# Designing a minibinder against a bacterial antibiotic biosynthesis monooxygenase

The target, possibly one domain of the full protein: MGIARQYVLKAAPGRGDELATALRALADRVRAVPGCEGVEILGDLADEHRFVLLERWASMEAHKRSADLLPKDSFAEVMSILGAKPEAANLTPLHSS

The starting binder, 79 residues long: MMYILMLFAYLHGLYKRVRKAVKNRRIRRLVKRAYRRFRERFRNIVRNSPDPAEAERRVSELLDDFERVMERLTRLAER

The predicted pose of the binder on its target:
């Protein structure tokens, strides 16, 4: 069944706006992958360097295939802007209104 | 897995940032040697792990270790 994939990404000092721009470009590429149902980028109101990227996938299988369908250098720009290791979690939707 | 690809790119990016910041020639050699060892360990984990979730957990922990090593070497270079 459908899943959500969460990433927490923290920009290096002074690079928050740069990360937001790079994440929008990455989100557009991820959104185009078969089985991707949506991508949201959320900024932390208390920390201008902290972002959450939420992906919706039709299945875990579709998400696993995304690694083969995205160019290997797809993440280089985003990762070059980070000041901390990205964090990830697999999530299941429990309620939507 | 997309997260594994992110972590691999992060490993390289962190190495480049530390290498650029550290001017001490001896410590730069240690930074490069650590990077090569961690890169090899990263690849081995991905190759040998039984499933993608386990691989993600193990490489994430490896990257925590790498961050600690890079921070230590950076502090040594500042002395």
């Amino acid at each position: 069944m459908g899943i959500a994939r969460q990433y927490v990404l923290k920009a290096a000092p002074g690079r928050g706006d740069e990360l937001a721009t790079a994440l929008r470009a990455l989100a557009d590429r991820v959104r185009a992958v078969p089985g991707c149902e949506g991508v949201e980028i959320l900024g932390d109101l208390a920390d201008e360097h902290r972002f959450v990227l939420l992906e919706r996938w039709a299945s875990m299988e579709a998400h696993k295939r995304s690694a083969d369908l995205l160019p290997k250098d797809s993440f280089a720009e985003v990762m070059s802007i980070l000041g901390a290791k990205p964090e990830a979690a697999n999530l299941t939707p429990l309620h939507s209104s | 897995m997309m997260y594994i690809l992110m972590l691999f790119a992060y490993l390289h990016g962190l190495y480049k940032r530390v290498r650029k910041a550290v001017k001490n020639r001896r410590i730069r050699r240690l930074v490069k040697r650590a990077y090569r060892r961690f890169r090899e360990r990263f690849r081995n984990i991905v190759r040998n792990s039984p499933d993608p979730a386990e691989a993600e957990r193990r490489v994430s922990e490896l990257l925590d270790d790498f961050e600690r090593v890079m921070e230590r070497l950076t502090r040594l270079a500042e002395r």

The target site combines strand residues (R5, Y7, E55), helical ones (A67, F75, M79) and loops around L70–D73 and L82–P86. The binder lays helix 1 across it, while helix 3 meets target R5 and K85. Nothing here has been measured: the structures are computed, and every verdict on binding is a prediction. Each mutant is compared with the running best, initially the starting binder.

## Helix 1 and the surface from Y7 to A88

Swapping in Y3M and Y10K together gives a far poorer predicted binder. Binder Y3 lies against target Y7 and P86–A88 and hydrogen-bonds to the P86 backbone. Binder Y10 covers target M79, L82 and A84–P86 and bonds to the K85 backbone. With both rings gone, the binder cannot be placed reliably, and neither swap can be blamed alone.

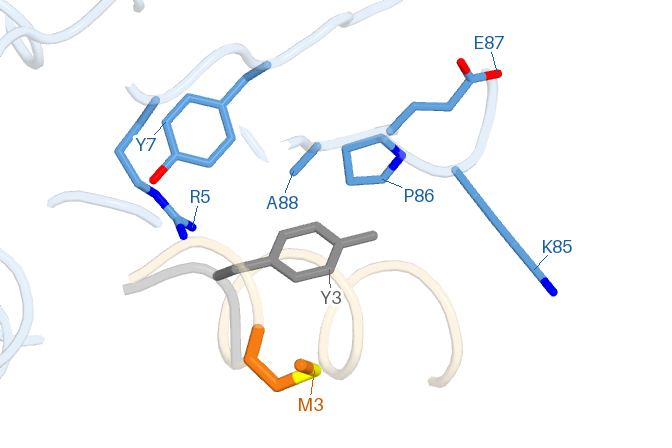
Y3M near target Y7 and P86–A88, with the old side chain gray, the new one orange and target residues blue. Only one of the repeated predictions is pictured each time, with dashes for its possible hydrogen bonds; the discussion ignores those that don't recur across predictions.

L5A with A21R is predicted to be harmless, though no help. Binder L5 touches target A67 and F75, whereas alanine reaches only F75. Position 21 has no lasting target contact either way, and binder M2 picks up target E55. Leucine's extra bulk appears to contribute little.

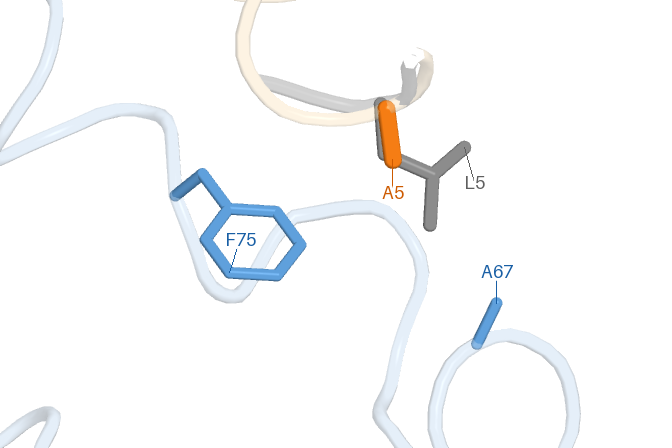
L5A beside target A67 and F75.

M6I with S60Y ranks much lower. Binder M6 nestles among target Y7, F75 and M79, while S60 on helix 3 hydrogen-bonds to target K85. The mutant has no dependable pose. Branched isoleucine may fit poorly, or tyrosine may crowd K85, but this pair cannot separate the two.

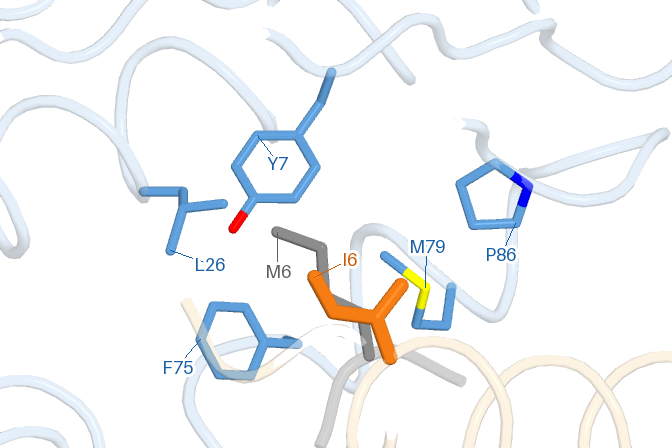
M6I among target Y7, F75 and M79.

Y3A alone underperforms in silico. A methyl group can neither span target Y7 and P86–A88 nor supply tyrosine's hydrogen bond, and the binder's placement becomes uncertain.

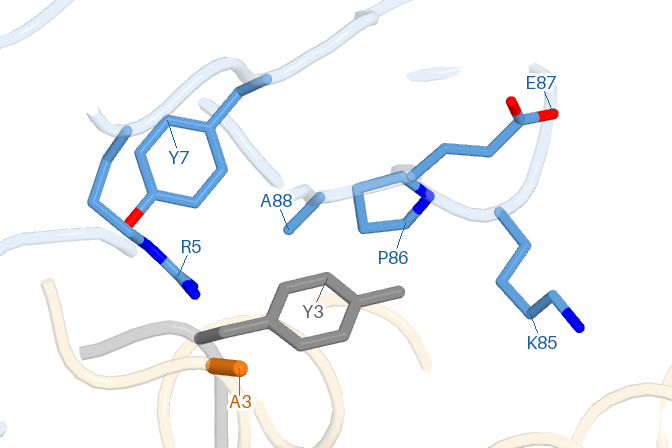
Y3A facing target Y7 and P86–A88.

Y3G is inferior by the score. Glycine gives up the tyrosine contacts and only grazes target R5. It also tends to loosen helices, although the lost side chain is the simpler explanation, given alanine's result.

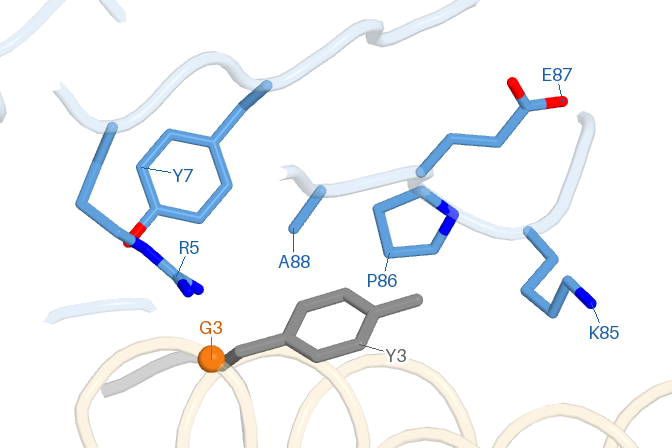
Y3G near target R5, Y7 and P86.

Y3L is predicted to be harmful. Leucine still meets target P86 and A88, but loses Y7, E87 and the bond to P86. Binder E67 also loses its bond to the target K85 backbone. Hydrophobic bulk seems insufficient here, suggesting that tyrosine's ring, hydroxyl or both matter.

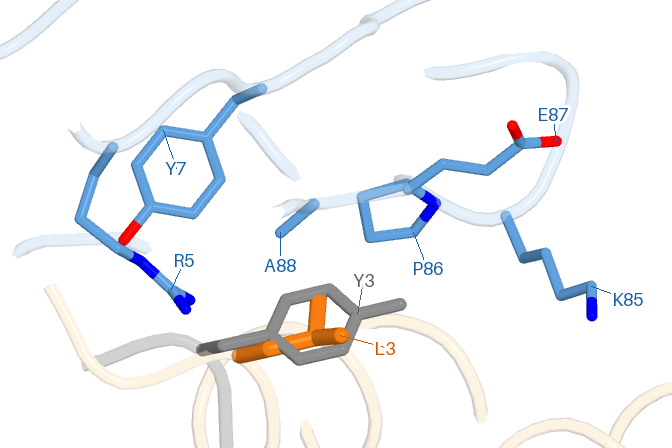
Y3L alongside target Y7, P86 and A88.

M6D ranks lower than the running best. It puts a short, charged side chain where methionine contacts target Y7, F75 and M79, and no reliable pose emerges. Burying a carboxylate in this greasy patch is probably costly. None of the swaps so far is kept.

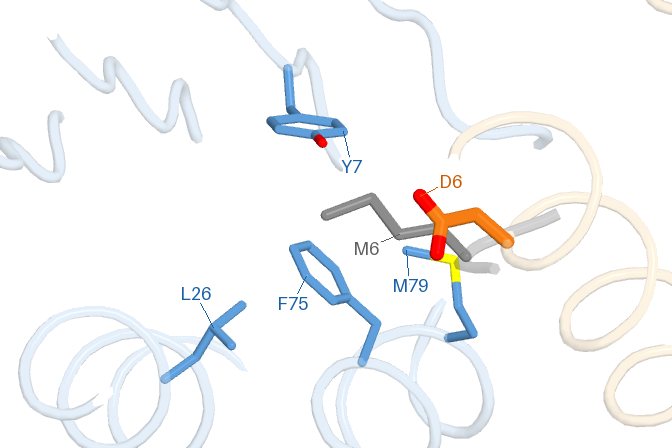
M6D among target Y7, F75 and M79.

## The edges and floor of the site

R17K with K20R outperforms the starting binder in silico and becomes the running best. Binder R17 hydrogen-bonds to the target L82 backbone. Lysine keeps that bond, adds one to the S80 backbone and rests against S80, despite approaching the like-charged target R15. Position 20 stays clear of the target, while binder M2 gains target V30 and E55. A better fit at S80 is plausible, but neither swap is tested alone.

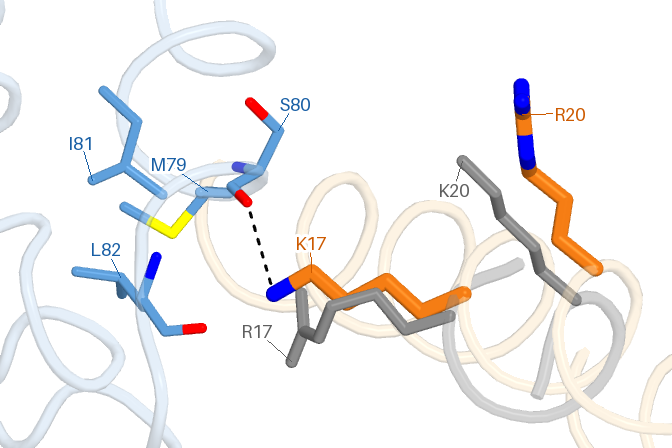
R17K and K20R, with target M79, S80, I81 and L82.

E56D makes a poorer predicted binder. E56 on helix 3 forms a salt bridge with target R5, but aspartate holds no lasting contact, and binder M2 slips off target Y7. The charge is unchanged, so being one methylene short is the likely problem.

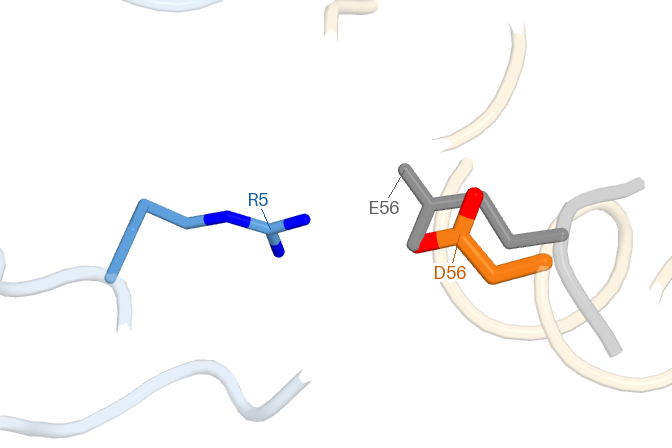
E56D opposite target R5.

M2A is inferior by the score. In the running best, binder M2 reaches target Y7, V30, E55, W57 and F75, of which alanine retains only F75. The long, flexible methionine apparently fills a recess that a methyl group leaves empty.

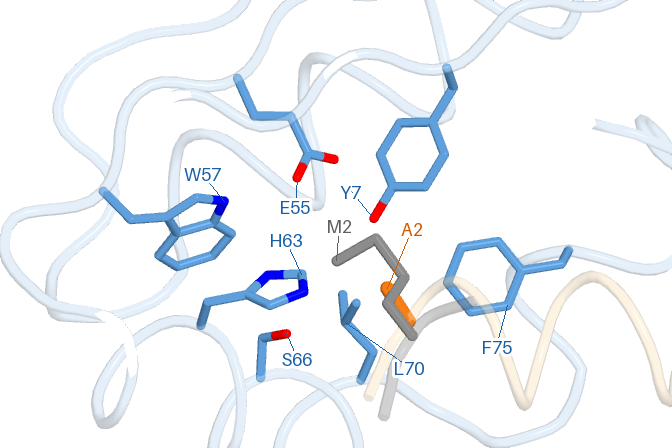
M2A with target Y7, E55, W57 and F75.

Y10E is predicted to be very harmful. Tyrosine's packing against target M79, L82 and A84–P86 and its bond to the K85 backbone give way to an uncertain pose. Glutamate might look like a partner for K85, but it probably cannot replace a broad ring on this largely nonpolar surface.

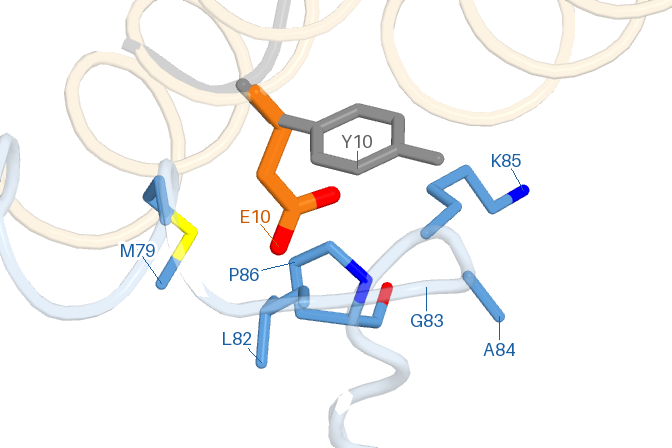
Y10E, laid onto the earlier design's pose, beside target M79, L82 and A84–P86.

## The rim from A67 to S80

L5R is predicted to be helpful and is carried forward. Like leucine, the binder's new arginine lies against target A67 and F75. It also touches L70 and hydrogen-bonds to the backbone of A67, L70, P71 and K72, while binder M2 gains target L70. Arginine's nonpolar stem and hydrogen-donating tip suit a hydrophobic patch bordered by exposed carbonyls.

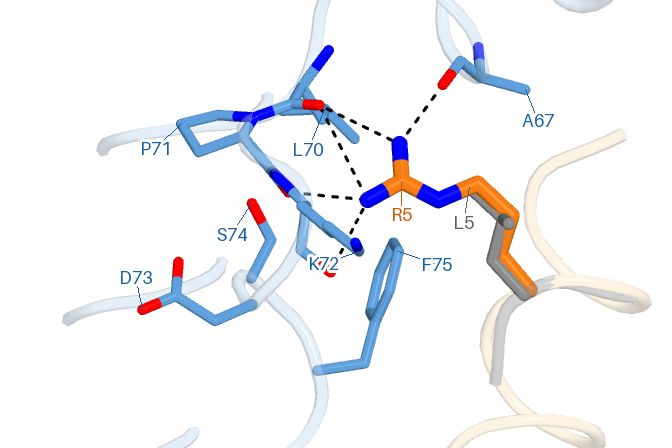
L5R with target A67, L70–K72 and F75.

G13A ranks higher and joins the running best. Glycine has no persistent target contact, whereas alanine's methyl meets target M79 and S80. It likely fills a small gap, and may also steady helix 1, since alanine favors helices.

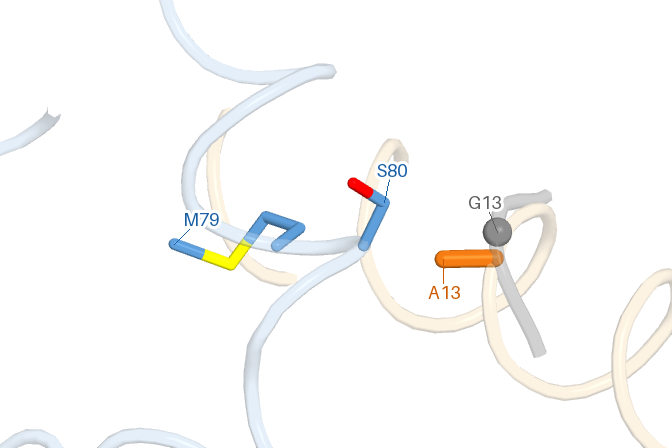
G13A against target M79 and S80.

R5W, on the binder, underperforms badly in silico. Tryptophan keeps target F75 but loses A67 and all of arginine's backbone bonds. Further away, binder Y10 and S60 each lose a hydrogen bond to target K85, and binder A13 leaves target M79. The rigid ring may be shifting the whole binder.

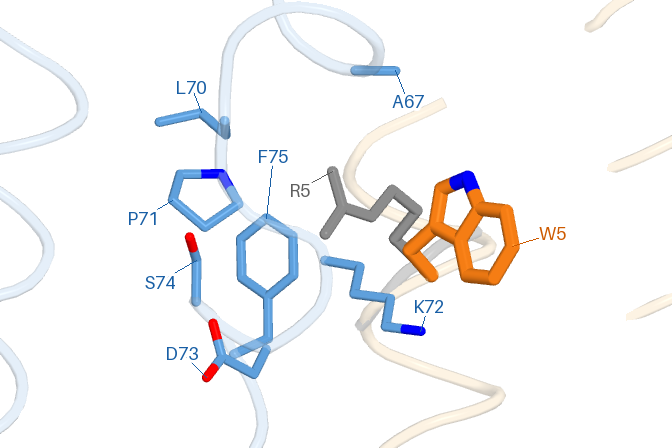
Binder R5W near target A67, L70–K72 and F75.

R5Q at the same position ranks about level with the running best, so arginine stays. Glutamine preserves the packing with target A67 and F75 and the A67 backbone bond, but not the bonds to L70–K72. Positive charge and the full network therefore look dispensable, and a flexible donor that reaches A67 may suffice.

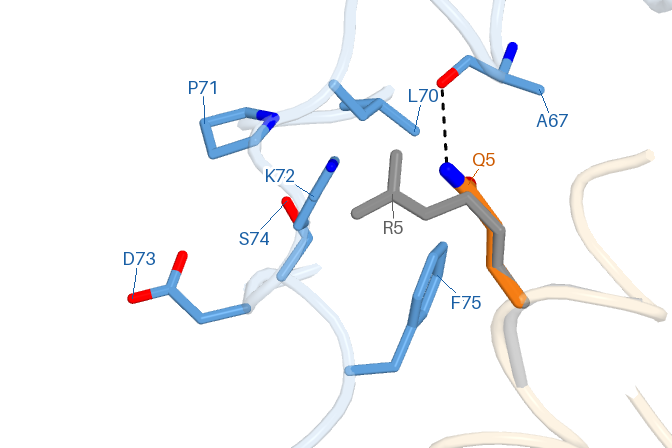
Binder R5Q near target A67, L70–K72 and F75.

## The binder's N terminus and the helix 3 flank

M1E is predicted to be harmless, with no gain, and is not kept. Binder M1, in a loop ahead of helix 1, leans on target H63. Glutamate only brushes target R5, H63, K64 and A67, making no salt bridge despite the nearby positive charges.

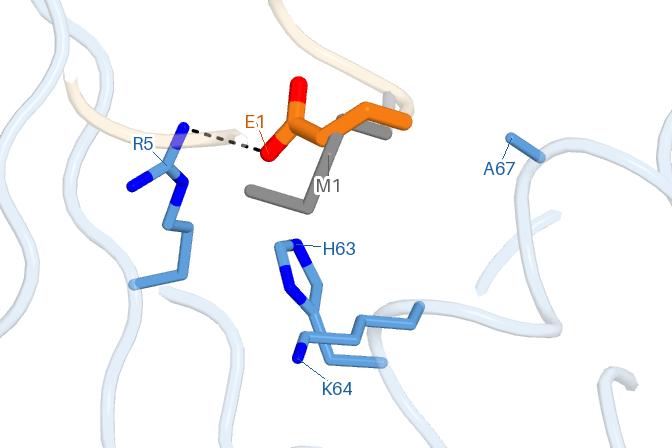
M1E near target R5, H63, K64 and A67.

E67I is neither superior nor inferior by the score. Binder E67 hydrogen-bonds to the target K85 backbone, whereas isoleucine merely skims that residue. Binder Y10 loses its own bond to K85 as well, hinting that Y10's packing matters more than its hydrogen bond.

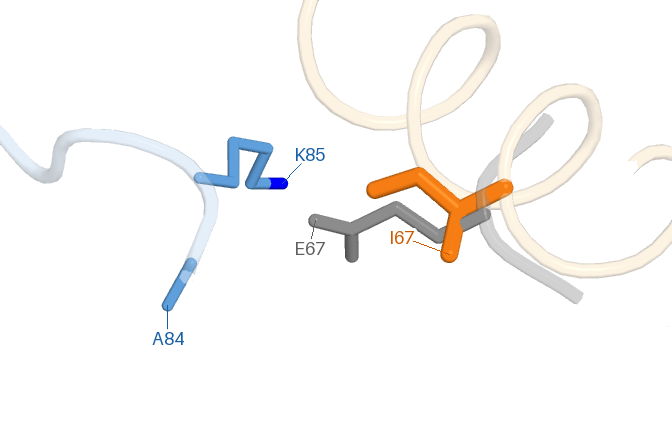
E67I beside target A84 and K85.

With E67Q, the ranking is essentially unchanged. Glutamine makes no stable target contact in place of the K85 bond, and binder A13 loses target S80. That bond appears optional, though neither replacement displaces E67.

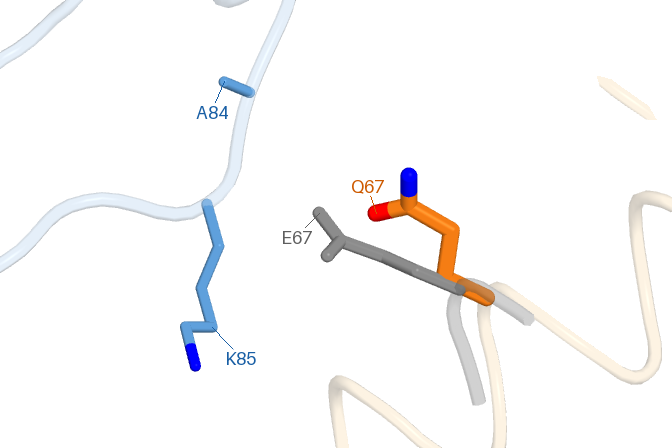
E67Q beside target A84 and K85.

## The interface as a whole

The best design overall carries L5R, G13A, R17K and K20R. It is a far better predicted binder than the start, and its interface is modelled with confidence. K17 is not among its steady contacts, which leaves the reason for the R17K and K20R gain uncertain.

Its sequence: MMYIRMLFAYLHALYKKVRRAVKNRRIRRLVKRAYRRFRERFRNIVRNSPDPAEAERRVSELLDDFERVMERLTRLAER

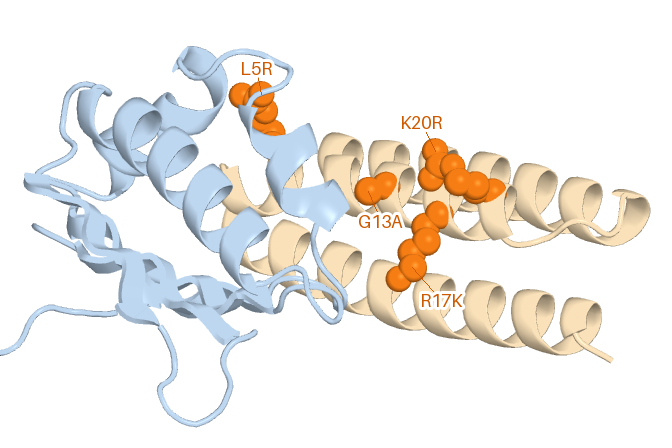
The final complex, with the target pale blue, the binder pale orange and side chains that differ from the start as orange spheres.

The predictions favor a helix 1 face built on binder M2, Y3, M6 and Y10. Long, nonpolar methionines at 2 and 6 suit the floor around target Y7 and F75, and tyrosines at 3 and 10 suit the surfaces flanking target P86. Around this core, they favor a flexible hydrogen-bond donor at binder position 5, either arginine or glutamine, for the target A67 backbone. Alanine at 13 fits against target M79, and glutamate at 56 has the length to reach target R5. Binder L7, S60, L63 and D64 surround target K85, but none is tested alone. Binder positions 1 and 67 tolerate the swaps tried.

The predictions disfavor shrinking binder M2, Y3 or E56, placing acidic residues at 6 or 10, and putting a bulky tryptophan at 5.